The starting design was a 116-residue nanobody against thioredoxin from Alteribacter.

Starting design: EVQLQASGGGLVQAGGSLRLSCAASRSSPNPVVMGWYRQAPGKQRELVASITLLGKANYPDSVKGRFAISRDNAENTVYLQMNSLKPEDTAVYYCNTPAQSRAGFWGQGTQVTVSS

Target: MIECSNEENLIKGIEQNKAIVYFYTPMCGTCALANRFLEMTEPLVEENITIYKSNIAFFPTISRAFKVESVPCAVFIEDGKPVEKMYAFQSVTNVYEQIRLFSNRRDTS

Every structure and every effect on binding here was predicted, not measured. Numbering runs sequentially along each chain rather than by an antibody scheme.

In the nanobody's CDR1, V32 sat among target I11, I14, E15, F66 and G80, sharing a backbone hydrogen bond with G80, while P29 rested on target P82. In CDR2, T52, L53 and L54 gathered around target I11, and K56 formed a salt bridge with target E8. In CDR3, P98 and R102 met target Q16, and A99 lay against target D79. This design was the first lead.

## Step 1: R26S and L54F

Our model suggested that R26S with L54F severely hindered recognition of the target. Binder R26 had only grazed target K67, whereas L54 had nestled among target E7, E8, I11 and T61. The variant could not be placed reliably. Crowding by the larger ring was plausible, although neither mutation was isolated.

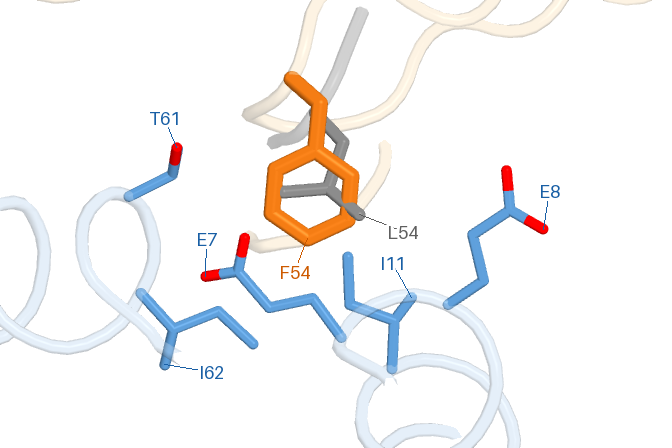
L54F with target E7, E8, I11, T61 and I62, showing the old side chain in gray, the new in orange and target residues in blue. Here and below, any dashes link polar atoms that lie close in one sampled model; the discussion ignores those that don't recur across predictions.

## Step 2: P31S

In predicted binding, P31S made the nanobody superior to the current lead, and it was kept. Proline had brushed target G80, and serine brushed both G80 and K81. Such light contacts explained little, though removing proline's backbone constraint may have helped CDR1 settle.

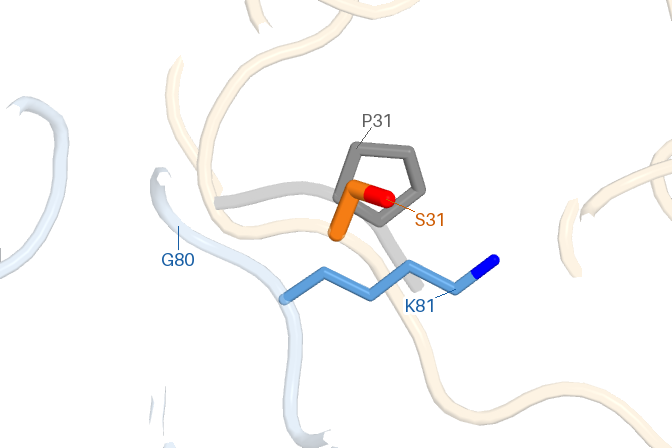
P31S beside target G80 and K81.

## Step 3: P29A and V33N

With P29A and V33N, affinity was expected to hold about steady, and the current lead stayed. Binder A29 rested on target P82 as proline had, while position 33 traded packing against target E15 for a hydrogen bond to it. The mutations may have been neutral or offset each other.

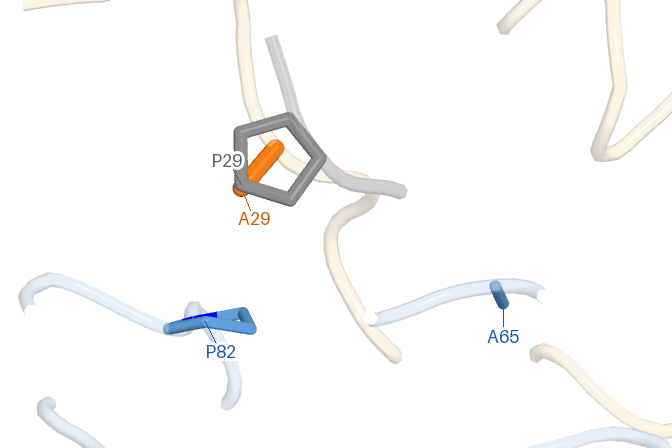
P29A with target A65 and P82.

## Step 4: N30Q and A99L

The N30Q and A99L variant outperformed the current lead in computed binding and replaced it. Binder N30's packing and backbone hydrogen bond with target A65 gave way to glancing contacts. In CDR3, leucine kept alanine's contact with target D79 and also reached Q16. Its larger surface may have helped, but this step did not separate the mutations.

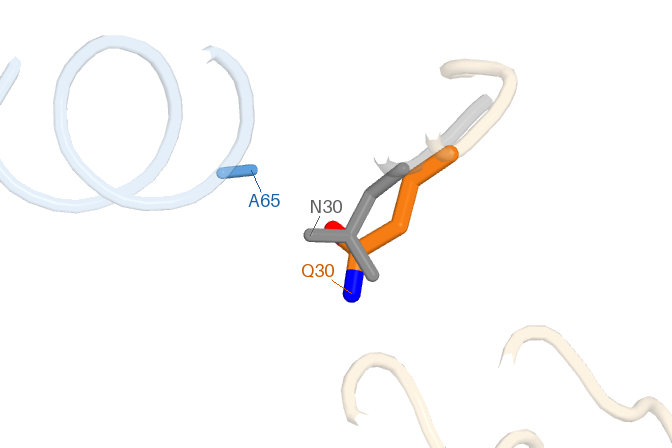
N30Q beside target A65.

## Step 5: R26K

Our model suggested that R26K left recognition essentially unaffected, and it was not adopted. Neither side chain at this CDR1 position held a lasting target contact, so exchanging one positive residue for another probably disturbed little.

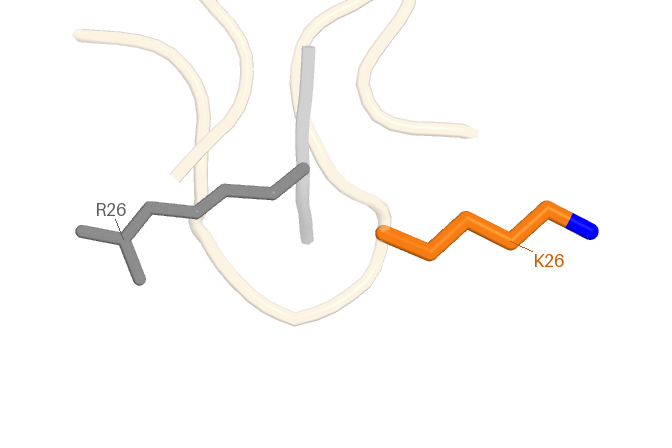
R26K, with the old binder laid onto the new pose and no target residue close enough to draw.

## Step 6: S31A and Q100S

S31A with Q100S made the binder inferior to the current lead in modelled binding. Binder S31 had been hydrogen-bonded to the backbone of target D79, whereas alanine leaned on target K81. Binder S100 preserved glutamine's hydrogen bond to D79, and the backbones of L99 and S100 added bonds to it. Losing the hydroxyl at position 31 may have outweighed those gains.

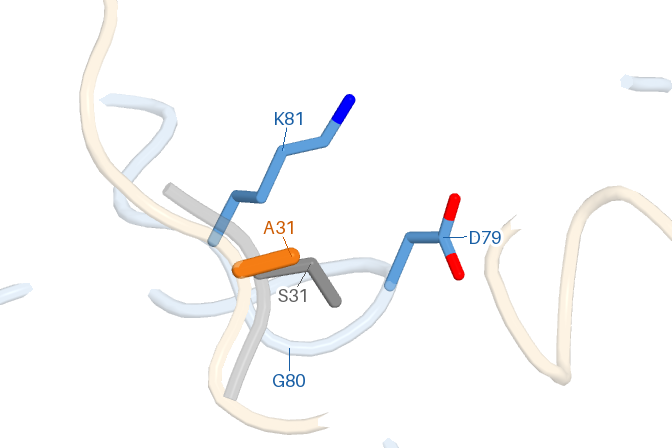
S31A with target D79, G80 and K81.

## Step 7: L54W

With L54W, affinity was predicted to fall sharply. Leucine had fitted against E7, E8, I11 and T61 on the target's helices, but the tryptophan variant found no dependable pose. As a single mutation, it supported the inference that this site lacked room for an aromatic ring.

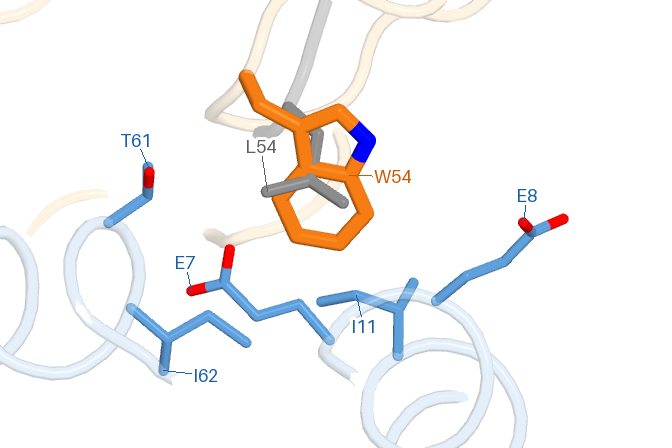
L54W with target E7, E8, I11, T61 and I62.

## Step 8: L99A

The L99A variant underperformed the current lead in predicted binding. Alanine retained target D79 but no longer reached Q16. Elsewhere, binder L53 lost target I62, while binder S31 gained packing on target K81. This reversal isolated a benefit of leucine, probably its longer reach.

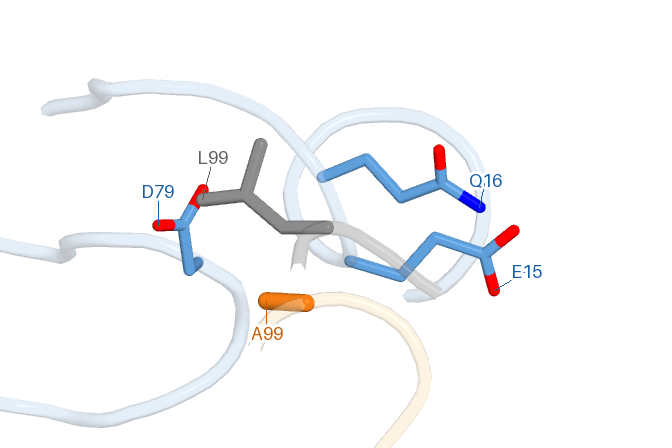
L99A with target E15, Q16 and D79.

## Step 9: T52N

Our model suggested that T52N enhanced recognition, and it was carried forward. Both threonine and asparagine lay against target I11, so the local contacts did not explain the gain. Further away, binder R102 gained a salt bridge with target D107 and binder V32 lost target I14, perhaps reflecting a small adjustment across the interface.

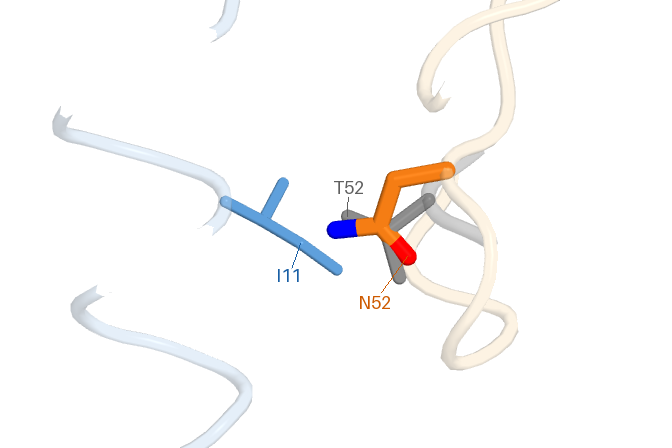
T52N beside target I11.

## Step 10: S31N and V32Y

In computed binding, S31N with V32Y made the nanobody far inferior to the current lead. Binder S31 had only skimmed the target, but V32 had been tucked against target I11, E15, F66 and G80. No reliable pose remained. Tyrosine may have been too bulky there, although N31 could have contributed.

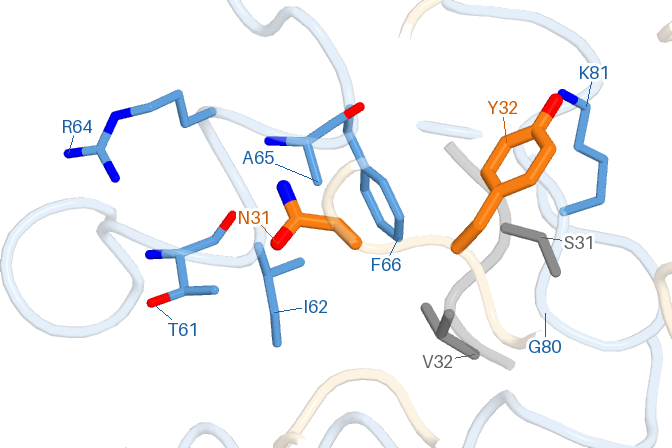
V32Y and S31N laid onto the earlier pose, with target T61, I62, R64, A65, F66, G80 and K81.

## Step 11: S31Y and R102K

With S31Y and R102K, affinity was expected to drop steeply. Tyrosine turned a light touch on target K81 into packing, but lysine kept none of arginine's salt bridges with target E78, D79 and D107. Binder R26 and P29 also lost backbone hydrogen bonds. Arginine's broad charged group may have suited the acidic patch better, though either mutation could have caused the drop.

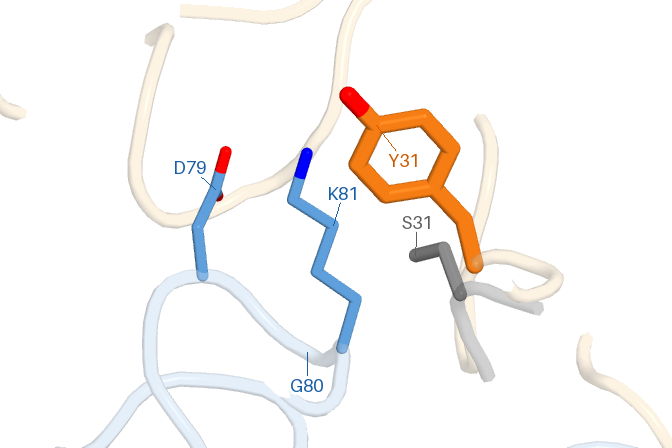
S31Y with target D79, G80 and K81.

## Step 12: Q30N and L99A

The Q30N and L99A variant fell short of the current lead in modelled binding. By now binder Q30 had the backbone hydrogen bond and packing with target A65, and asparagine kept both. Binder L99 had covered target E78, D79 and K81, while alanine scarcely reached D79. Together with step 8, this pointed to the missing leucine.

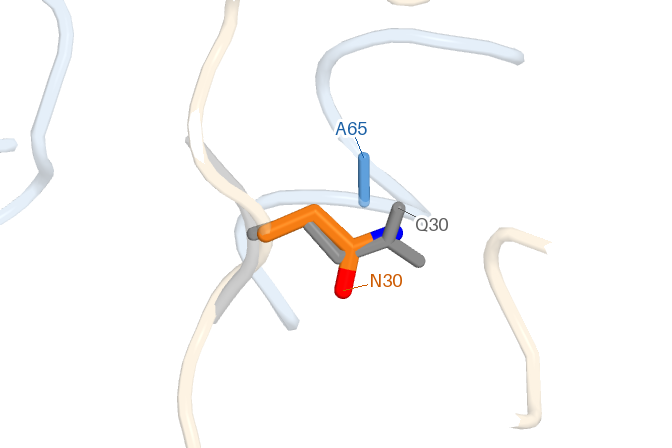
Q30N beside target A65.

## Step 13: P29N

Our model suggested that P29N hindered recognition. Proline had pressed against target F66, K67 and P82, with a backbone hydrogen bond to K81. Asparagine retained only the P82 contact. A compact nonpolar ring seemed a better match for this surface than a polar amide.

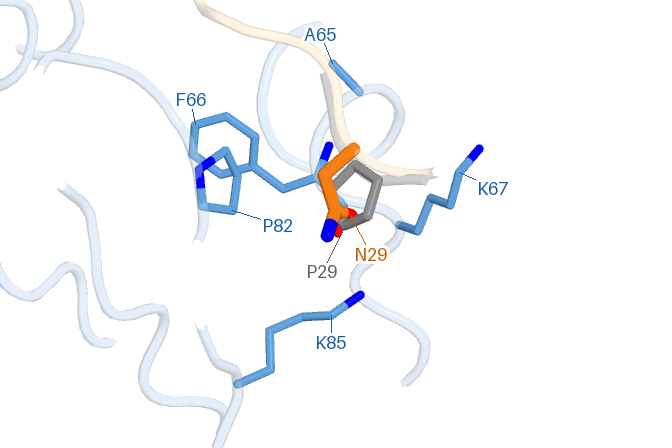
P29N with target A65, F66, K67, P82 and K85.

## Step 14: P29V and L54S

P29V with L54S left the binder far inferior to the current lead in predicted binding. Valine kept proline's packing partners but lost the hydrogen bond to target K81. Serine gave up leucine's fit against the helices, merely grazing target E8 and I11, and the pose shifted. A lost hydrophobic anchor in CDR2 was a likely, though unisolated, cause.

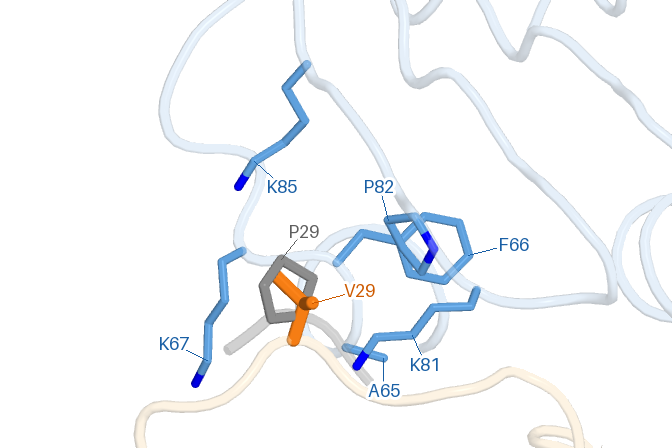
P29V with target A65, F66, K67, K81, P82 and K85.

## Step 15: L54V

With L54V, affinity was predicted to fall. Valine held on to target I11 but lost E7, E8 and T61. Hydrophobic character alone was apparently insufficient, and leucine's extra length seemed necessary to span the site.

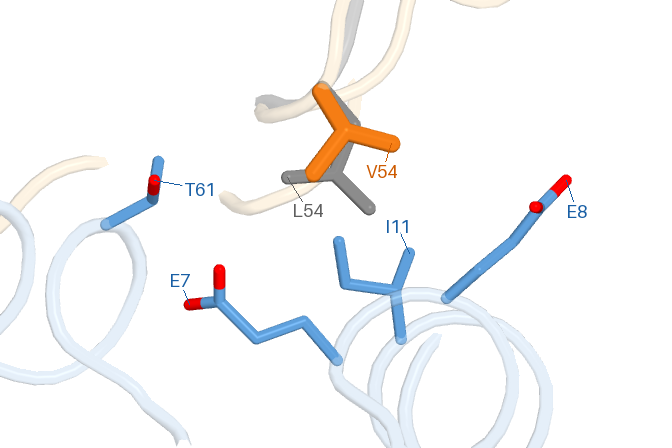
L54V with target E7, E8, I11 and T61.

## Step 16: S28G and F105L

The S28G and F105L variant surpassed the current lead in computed binding, and both mutations were kept. In CDR1, serine had brushed target K67 and K81, and glycine brushed A65 and K67. In CDR3, phenylalanine had rested on target S109, while leucine made no lasting contact. The contacts did not explain the gain, though glycine's flexibility may have eased the loop's fit.

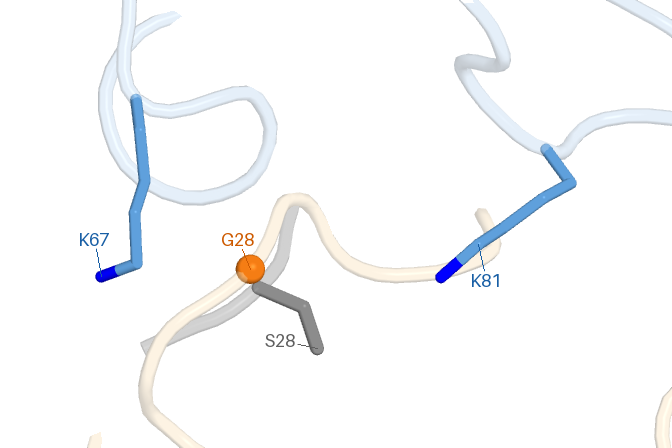
S28G with target K67 and K81.

## Step 17: G28W

Our model suggested that G28W strongly hindered recognition. Tryptophan exchanged glycine's light contacts for a glancing one with target P82. The binder's neighbouring P29 and Q30 lost their backbone hydrogen bonds to target K81 and A65, respectively, suggesting that the bulky residue distorted CDR1.

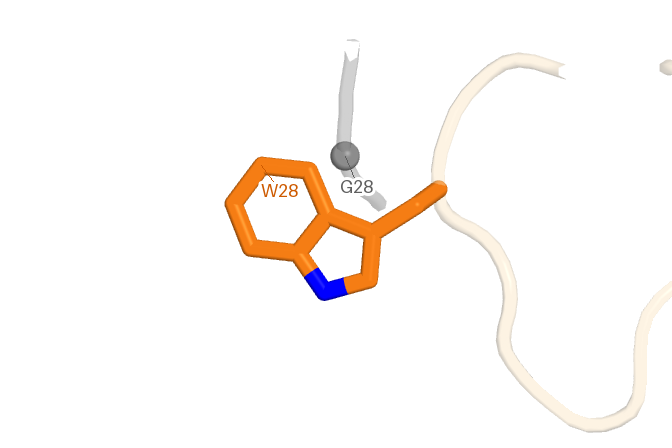
G28W, with the old binder laid onto the new pose and no target residue near enough to draw.

## Step 18: P29N and S31P

In modelled binding, P29N with S31P made the nanobody much inferior to the current lead. Binder N29 gained a hydrogen bond to the backbone of target P82 but lost F66 and K81. Binder P31 sat more firmly on target K81 than serine had, yet binder Q30 lost its hold on target A65. Steps 2 and 13 suggested that both mutations contributed.

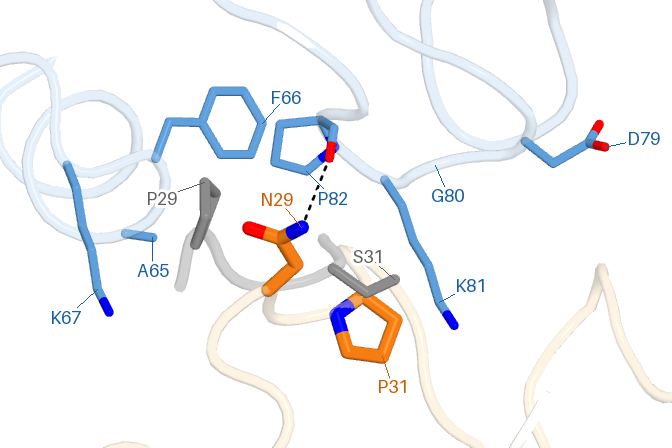
P29N and S31P with target A65, F66, K67, D79, G80, K81 and P82.

## Step 19: L53K and R102K

With L53K and R102K, affinity was expected to fall sharply. Binder L53 had lain against target I62 and A65, and binder R102 had formed a salt bridge with target D79. The variant had no trustworthy pose. A charge on that nonpolar patch, the loss of arginine, or both may have been responsible.

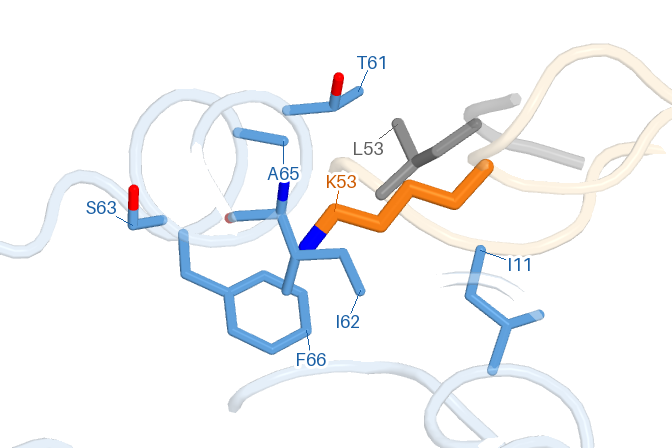
L53K laid onto the earlier pose, with target I11, T61, I62, S63, A65 and F66.

## The final design and what the target favored

The best design came from step 16 and carried S28G, N30Q, P31S, T52N, A99L and F105L. Its predicted binding was far better than that of the starting design, and its interface was modelled with confidence.

Final design: EVQLQASGGGLVQAGGSLRLSCAASRSGPQSVVMGWYRQAPGKQRELVASINLLGKANYPDSVKGRFAISRDNAENTVYLQMNSLKPEDTAVYYCNTPLQSRAGLWGQGTQVTVSS

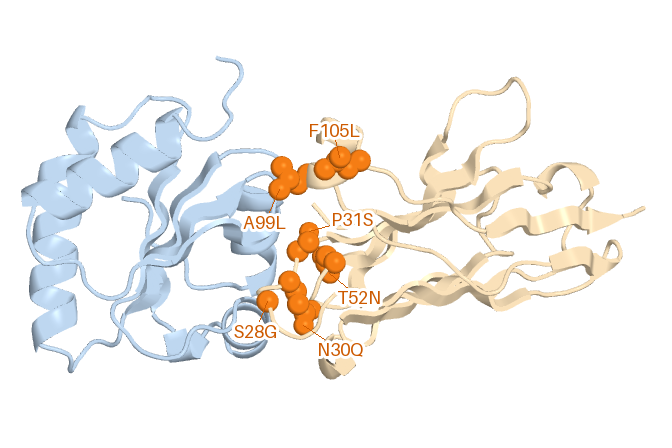
The final complex, with the target pale blue, the binder pale orange and side chains that differ from the start as orange spheres.

On the target's helices, the predictions favored medium-sized aliphatic side chains: binder L54 against target E7, E8, I11 and T61, binder L53 against target I62 and A65, and binder V32 against target I11, E15 and F66. The evidence was clearest at position 54, where both valine and tryptophan fared worse than leucine. Nearby, binder N52 was preferred to threonine.

Around target E78, D79 and K81, they favored leucine's reach at binder position 99 and probably arginine at 102. In CDR1, they favored P29 against target F66 and P82, serine at 31 and a small residue at 28, in a loop whose backbone hydrogen-bonded to target A65, K67, G80 and K81.

Single mutations argued against tryptophan at binder position 28, asparagine at 29, proline at 31 and alanine at 99. Tyrosine at 31 or 32, lysine at 53 or 102, and phenylalanine or serine at 54 also looked best avoided, although each appeared only alongside another mutation.